# Designing a nanobody against a Bacteroidales DUF6985 domain-containing protein

The target is a DUF6985 domain-containing protein from Bacteroidales: MEDKVFGNLTFNHGWIKKEAISLWGKNYNLDIRTSSYPNQEPNEKQREAYKCFKSSISAIDEETQVKLAQFISDDPDSEISGSLEWVMNEFPEHVQPEEILFFQDGSYAIECCTDWNEDGISILINNKEVMIGYSDELLDRKI

The starting nanobody, numbered sequentially like the target, is: QVQLQESGGGLVQPGGSLRLSCAASGTSLANRYVGWYRQAPGKERELVASIALEDRTEYAESVEGRFTISRDNVKNTLYLQMNSLKPEDTAMYYCRDFVKKSWGQGTQVTVSS

Modelled complex:
Amino acid sequence: MEDKVFGNLTFNHGWIKKEAISLWGKNYNLDIRTSSYPNQEPNEKQREAYKCFKSSISAIDEETQVKLAQFISDDPDSEISGSLEWVMNEFPEHVQPEEILFFQDGSYAIECCTDWNEDGISILINNKEVMIGYSDELLDRKI
Amino acid sequence: QVQLQESGGGLVQPGGSLRLSCAASGTSLANRYVGWYRQAPGKERELVASIALEDRTEYAESVEGRFTISRDNVKNTLYLQMNSLKPEDTAMYYCRDFVKKSWGQGTQVTVSS
Repeated sequence: MEDKVFGNLTFNHGWIKKEAISLWGKNYNLDIRTSSYPNQEPNEKQREAYKCFKSSISAIDEETQVKLAQFISDDPDSEISGSLEWVMNEFPEHVQPEEILFFQDGSYAIECCTDWNEDGISILINNKEVMIGYSDELLDRKI
Repeated sequence: QVQLQESGGGLVQPGGSLRLSCAASGTSLANRYVGWYRQAPGKERELVASIALEDRTEYAESVEGRFTISRDNVKNTLYLQMNSLKPEDTAMYYCRDFVKKSWGQGTQVTVSS
């Protein structure tokens, strides 16, 4: 389908496309996915969230980089936990964003795989608030 | 363009104090990850102190309890208060923005009797 904001989308467990996004000093070809009911377009909250993400991507990149490093640095279960300086330099080799998922309520999450946790890490963004946690815990009940 | 300018270095006797300043332009220091490094002649540049989101601070063991990092968001300036200075604190001190990976020009601190 052609969406007025997202552009060309295909349906596979929501509407999805690939998009090149630079995060944390690297370039990624990420999945952009909407949490959508079958045969319904992305809603206006999802469209607005995507426009805000695109217009704010530099600030999101900068804040999420530091918050993710702080989360990893404080996590005793992480393979690379340590000082914030060490983690800032090391985490891009151990944490890889794969998808940005836009929820029906207009929040969205950057979904990352890690070397040490099968569930992965989510970076949940809701209006300017950034929350980081393991995906199975943080995203419970999101639609 | 992000620019960082250090000042406040100088010659001081052991046990003395100095306050370094790093003025930033082209970016806000509020809610940033920034810090101070130093490099003595013939040594690698080492992290001295950093301040990150929600004022999370980290210090090198060699300076903990003697140095204090802080920032003034109104003046857009990062500070390093250095107390109980020792000859081994002699170095060029640099301000850094860890996200932009930018450096200042440095300010010399010399601790000598």

Every structure and outcome here is a computed prediction, with no measured affinity behind it.

## Step 1

Binder Arg56 contacts target Gln70, Ser73, Asp74 and Leu84, binder Glu58 contacts target Ser83 and Leu84, and binder Phe98 grazes target Glu85 and Met88. Are the nanobody mutations p.Arg56Lys, p.Glu58Asn and p.Phe98Tyr together likely to harm binding?

Prediction: Yes, likely very harmful. No reliable pose emerges, and no single mutation can be blamed. The starting design remains the running best.

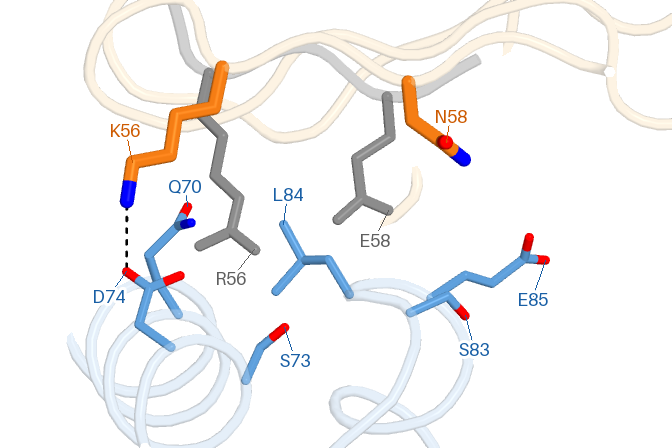
Mutations p.Arg56Lys and p.Glu58Asn, old side chains gray and new ones orange, with target residues including Gln70, Asp74 and Leu84 in blue. Dashes in these pictures mark polar contacts in a single prediction; some don't hold up in repeat predictions, and the text doesn't count them.

## Step 2

Binder Tyr33 rests against target Val66, Leu84 and Met88 and hydrogen-bonds to the backbone of target Glu85. Does p.Tyr33Phe improve binding, or is it a liability?

Prediction: It is a liability in this design. Phenylalanine touches all four residues but lacks the hydroxyl, so the lost hydrogen bond is the likely cost.

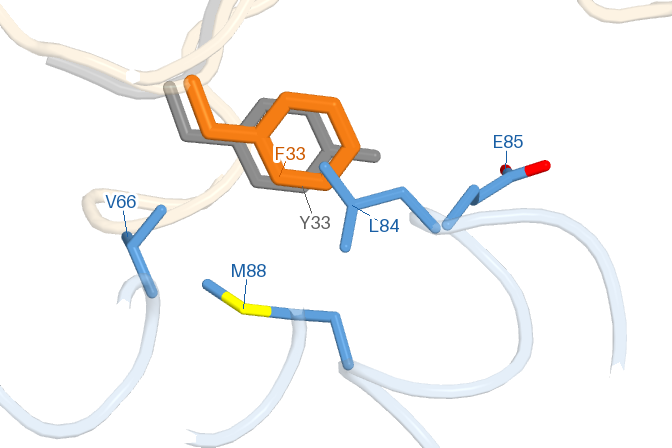
Mutation p.Tyr33Phe with target Val66, Leu84, Glu85 and Met88.

## Step 3

Binder Arg56 forms a salt bridge with target Asp74, hydrogen-bonds to target Ser73 and the Gln70 backbone, and lies against target Gln70 and Leu84. What is expected of p.Arg56Thr relative to the running best?

Prediction: Binding is likely much impaired. The nanobody has no dependable placement, probably because short, uncharged threonine cannot replace arginine's network.

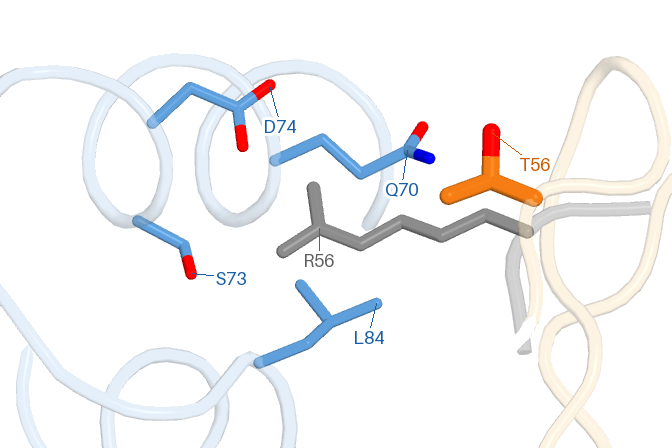
Mutation p.Arg56Thr with target Gln70, Ser73, Asp74 and Leu84.

## Step 4

Val99, in the binder's CDR3 loop, leans on target Glu62. Is the p.Val99Tyr variant worse at binding than the running best?

Prediction: Yes, far worse. No convincing complex forms, which suggests that a large ring does not fit where valine sits.

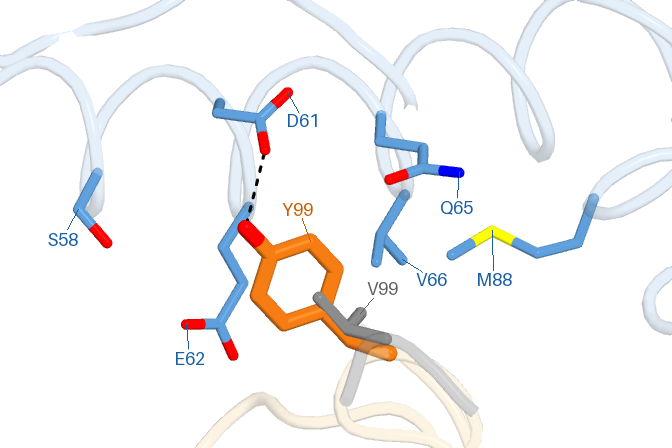
Mutation p.Val99Tyr with target residues including Glu62, Gln65 and Met88.

## Step 5

Binder Tyr33 covers target Val66, Leu84 and Met88, binder Ala52 brushes target Val66, Gln70 and Leu84, and binder Glu58 holds target Ser83 and Leu84. How would p.Tyr33Asn, p.Ala52Lys and p.Glu58Val change the interaction?

Prediction: They would weaken it greatly. The nanobody adopts a different pose, its Asn33 hydrogen-bonding to target Asp119, its Lys52 pairing with target Asp136 and its Val58 lacking a stable partner. Together the mutations probably spoil the fit around target Leu84.

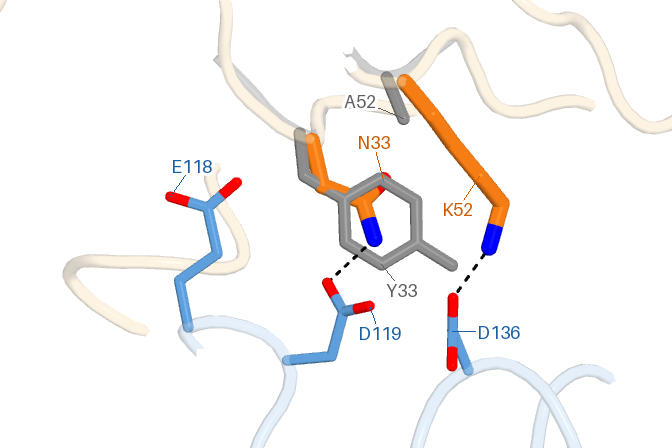
Mutations p.Tyr33Asn and p.Ala52Lys with target Glu118, Asp119 and Asp136, the old binder overlaid on the new pose.

## Step 6

Binder Arg32, in CDR1, forms a salt bridge with target Glu62, while binder Leu53, in CDR2, lies against target Val66, Lys67 and Gln70. Are p.Arg32Ser and p.Leu53Tyr likely to harm binding?

Prediction: No, they are likely beneficial, and both enter the running best. Ser32 has no lasting contact. Tyr53 lies along target Glu63, Val66 and Lys67 and keeps its backbone hydrogen bond to target Gln70. A broad ring on this helix may outweigh the lost salt bridge, though neither mutation is tested alone.

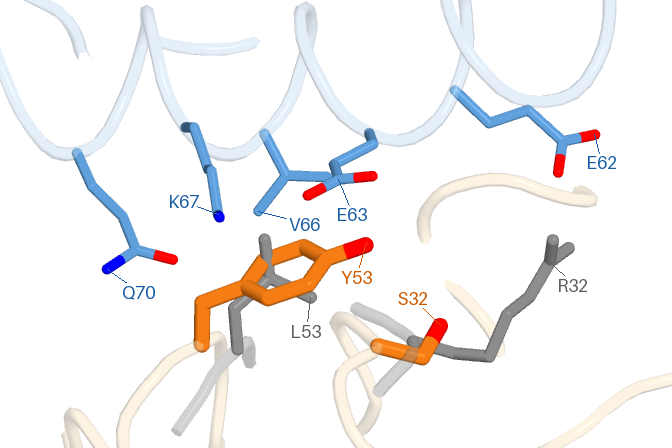
Mutations p.Leu53Tyr and p.Arg32Ser with target Glu62, Glu63, Val66, Lys67 and Gln70.

## Step 7

Binder Tyr33 now touches target Val66, Leu84, Glu85 and Met88, still hydrogen-bonding to the Glu85 backbone. Does p.Tyr33Phe improve binding here, or is it a liability?

Prediction: It improves binding and joins the running best. Phe33 keeps the packing without the hydrogen bond, and binder Arg96 gains a salt bridge to target Glu85. Binder Leu47 loses contact with Glu85, and binder Arg56 loses its bond to target Ser73. The new salt bridge may explain the reversal from step 2: a mutation's effect depends on the surrounding sequence.

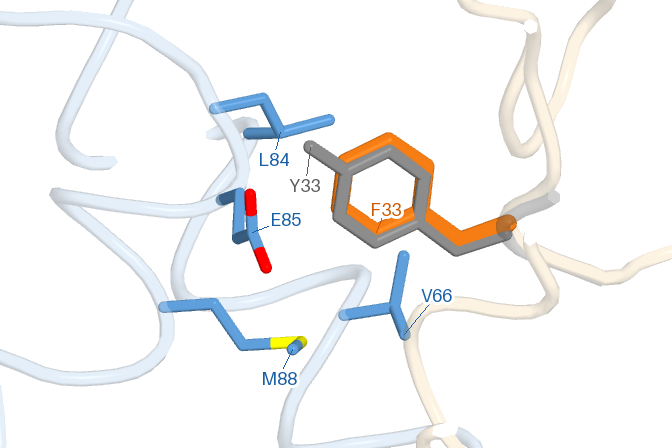
Mutation p.Tyr33Phe with target Val66, Leu84, Glu85 and Met88.

## Step 8

Binder Glu58, in CDR2, sits against target Ser83 and Leu84 and hydrogen-bonds to the latter's backbone. How is p.Glu58Ser expected to compare with the running best?

Prediction: Binding is likely severely impaired. The pose becomes uncertain, plausibly because serine is too short to reach that backbone.

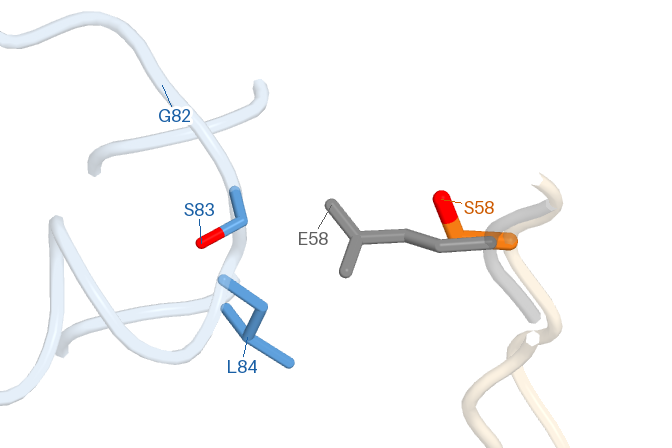
Mutation p.Glu58Ser overlaid on the earlier pose, with target Gly82, Ser83 and Leu84.

## Step 9

Binder Ala30 and Val34, both in CDR1, make no regular contact with the target. Is a variant with p.Ala30Arg and p.Val34Met worse at binding than the running best?

Prediction: Yes, it is worse. Neither new side chain engages the target, and binder Arg96 loses its salt bridge to target Glu85, suggesting an indirect effect.

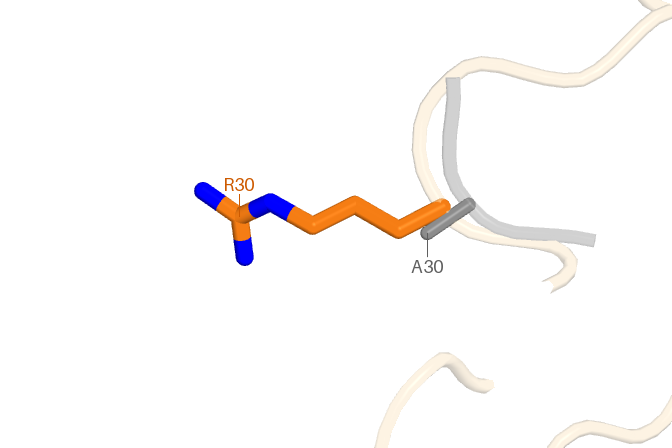
Mutation p.Ala30Arg, with no target residue near enough to draw.

## Step 10

Binder Tyr53 lies along target Glu63, Val66 and Lys67, and binder Phe98, in CDR3, touches target Glu85. How would p.Tyr53Leu and p.Phe98Tyr change the interaction?

Prediction: They would weaken it sharply. Leu53 touches target Val66, Lys67 and Gln70 but misses Glu63, Tyr98 still meets Glu85, and binder Arg56 regains its bond to target Ser73. Losing the ring at 53 may matter, but these modest shifts hardly explain so large a drop.

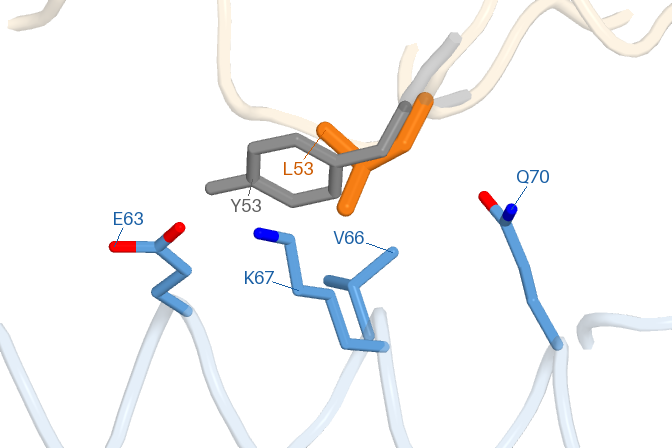
Mutation p.Tyr53Leu with target Glu63, Val66, Lys67 and Gln70.

## Step 11

Binder Val34 and Glu54 have no stable target partners, while binder Phe98 touches target Glu85. Are p.Val34Met, p.Glu54Tyr and p.Phe98Ala likely to harm binding?

Prediction: No, they are likely neutral, and the running best stands. Met34 stays unengaged, Tyr54 packs against and hydrogen-bonds to target Lys67, and binder Ala98 and Arg96 both pack against Glu85. Binder Glu58 loses its packing against target Leu84, so gains and losses may cancel.

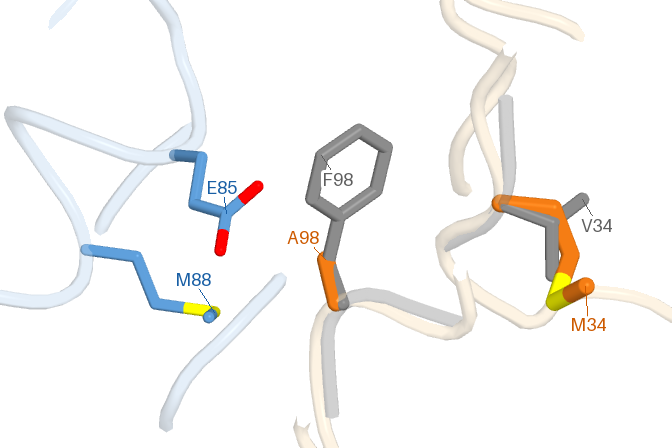
Mutations p.Phe98Ala and p.Val34Met with target Glu85 and Met88.

## Step 12

Binder Leu29, Ala30 and Val34 all lack lasting target contacts. Does combining p.Leu29Phe, p.Ala30Arg and p.Val34Met improve binding, or is it a liability?

Prediction: It improves binding, and all three join the running best. Arg30 hydrogen-bonds to target Ser58, lies against target Ala59 and Glu62, and forms a salt bridge with Glu62. Binder Ser32 also touches and hydrogen-bonds to that glutamate, although binder Asp97 brings a like charge close.

Only p.Leu29Phe separates this variant from step 9. Since Phe29, like Met34, does not engage the target, it may work by shaping CDR1 so that Arg30 can reach.

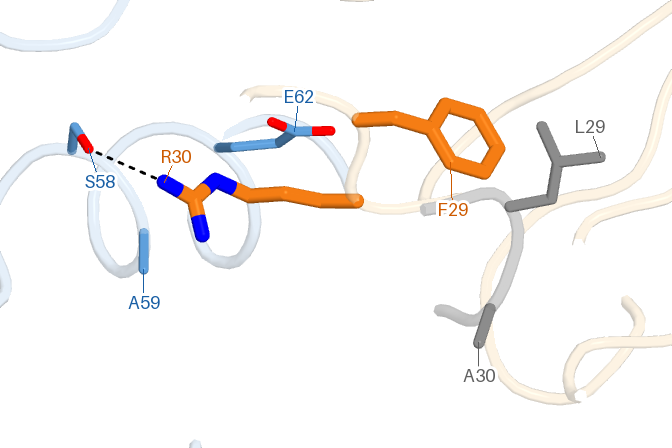
Mutations p.Ala30Arg and p.Leu29Phe with target Ser58, Ala59 and Glu62, the old binder overlaid on the new pose.

## Step 13

Binder Tyr53 covers target Glu63, Val66 and Lys67, while binder Arg56 touches target Gln70 and pairs with target Asp74. What outcome is expected for p.Tyr53Phe with p.Arg56Lys?

Prediction: Binding is likely much poorer than in the running best. Lys56 keeps both contacts, but Phe53 touches only target Lys67 and Gln70. Binder Arg30 loses its packing and binder Ser32 its hydrogen bond, so these two conservative mutations may shift the whole nanobody.

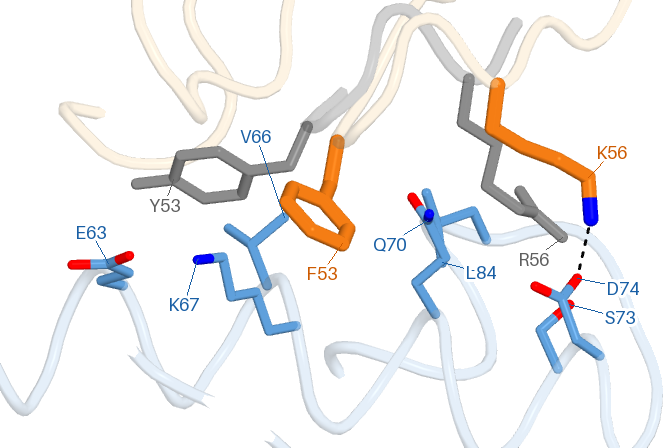
Mutations p.Tyr53Phe and p.Arg56Lys with target residues including Glu63, Lys67, Gln70 and Asp74.

## Step 14

Binder Arg30 engages target Ser58, Ala59 and Glu62, while binder Lys101, in CDR3, only skims target Asn89. Does a variant with p.Arg30Tyr and p.Lys101Glu bind worse than the running best?

Prediction: Yes, it binds worse. Neither new residue holds the target, and binder Ser32 and Asp97 no longer sit by target Glu62. Losing the Arg30 network is a plausible cause, though extra negative charge facing an acidic target may contribute.

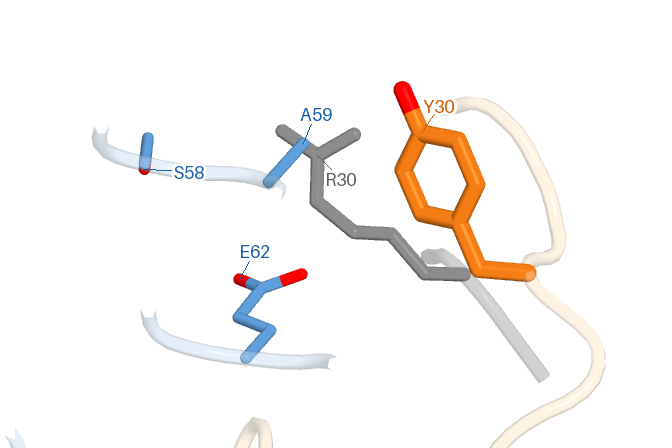
Mutation p.Arg30Tyr with target Ser58, Ala59 and Glu62.

## Step 15

Binder Glu58 still rests on target Ser83 and Leu84, hydrogen-bonding to the Leu84 backbone. How would p.Glu58Leu change the interaction?

Prediction: It would weaken it greatly. No trustworthy pose remains. Leucine offers bulk but no side-chain hydrogen bond, so alongside the serine result this suggests a need for both reach and a polar tip.

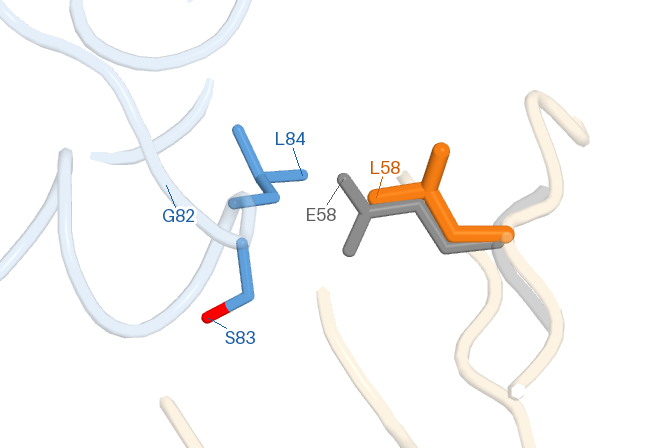
Mutation p.Glu58Leu overlaid on the earlier pose, with target Gly82, Ser83 and Leu84.

## Step 16

Binder Tyr53 packs along target Glu63, Val66 and Lys67, and binder Phe98 meets target Glu85. Are p.Tyr53Leu and p.Phe98Arg likely to harm binding?

Prediction: Yes, likely very harmful. The complex is too uncertain to assign contacts. Step 10 shares p.Tyr53Leu, which casts suspicion on the lost tyrosine, but both variants also alter position 98.

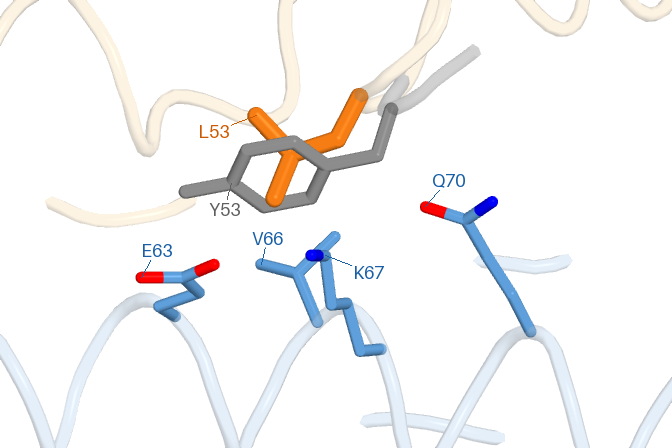
Mutation p.Tyr53Leu overlaid on the earlier pose, with target Glu63, Val66, Lys67 and Gln70.

## Step 17

Binder Ala52 lightly touches target Val66, Gln70 and Leu84, and binder Arg56 contacts target Gln70 and Asp74. Do p.Ala52Ile and p.Arg56Tyr improve binding, or are they a liability?

Prediction: They are a serious liability. The nanobody finds no clear placement. Tyrosine cannot supply the salt bridge to Asp74, and isoleucine may crowd the interface.

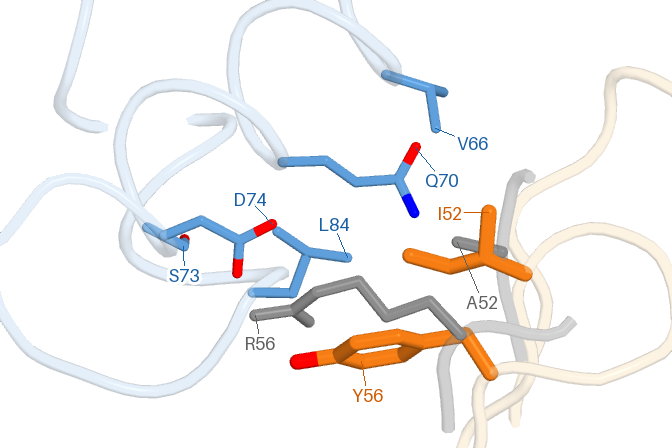
Mutations p.Arg56Tyr and p.Ala52Ile with target Val66, Gln70, Ser73, Asp74 and Leu84.

## Step 18

Binder Tyr53 and Arg56 together span the target helix from Glu63 to Asp74. What is expected of p.Tyr53Trp with p.Arg56Ile relative to the running best?

Prediction: Binding is likely greatly impaired. No credible pose appears. Isoleucine removes the charge that pairs with target Asp74, and tryptophan may be too large, but their effects cannot be separated.

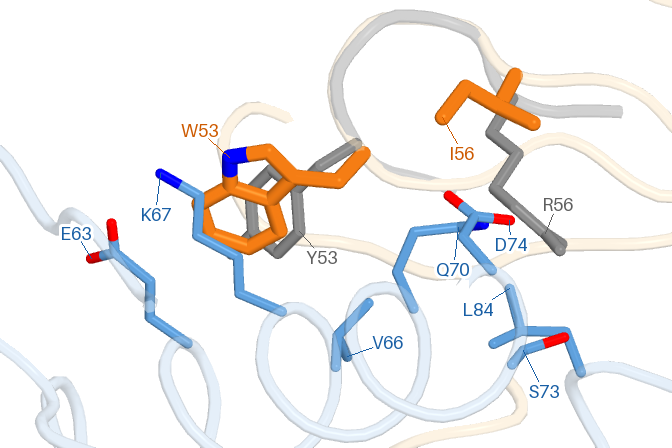
Mutations p.Tyr53Trp and p.Arg56Ile with target residues including Glu63, Val66, Gln70 and Asp74.

## The final design and what the target wants

The overall best design comes from step 12 and is predicted to bind far better than the start. It carries p.Leu29Phe, p.Ala30Arg, p.Arg32Ser, p.Tyr33Phe, p.Val34Met and p.Leu53Tyr.

Its sequence is: QVQLQESGGGLVQPGGSLRLSCAASGTSFRNSFMGWYRQAPGKERELVASIAYEDRTEYAESVEGRFTISRDNVKNTLYLQMNSLKPEDTAMYYCRDFVKKSWGQGTQVTVSS

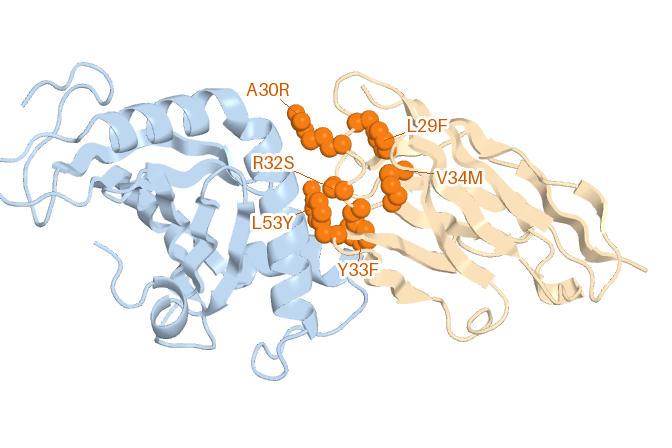
The final complex, target pale blue and binder pale orange, with side chains that differ from the start as orange spheres.

The predictions favor aromatic packing on this mostly helical site. Binder Phe33 covers the hydrophobic patch of target Val66, Leu84 and Met88, and binder Tyr53 lies along target Glu63, Val66 and Lys67. Phenylalanine is preferred at 33 only once binder Ser32 and Tyr53 are present.

Around that patch, they favor long, positive side chains facing the target's acids: binder Arg30 and Lys100 at target Glu62, binder Arg56 at target Asp74, and binder Arg96 at target Glu85. Arg30 engages only in designs carrying binder Phe29. Hydrogen bonds complete the fit, joining binder Glu58 to the target Leu84 backbone, binder Ser32 to target Glu62, and binder Tyr37 to target Glu85.

The predictions argue against replacing binder Arg56 or Glu58, or putting a bulky tyrosine in place of binder Val99. Every variant that gives up binder Tyr53 is also predicted to bind far worse, although each carries a second mutation.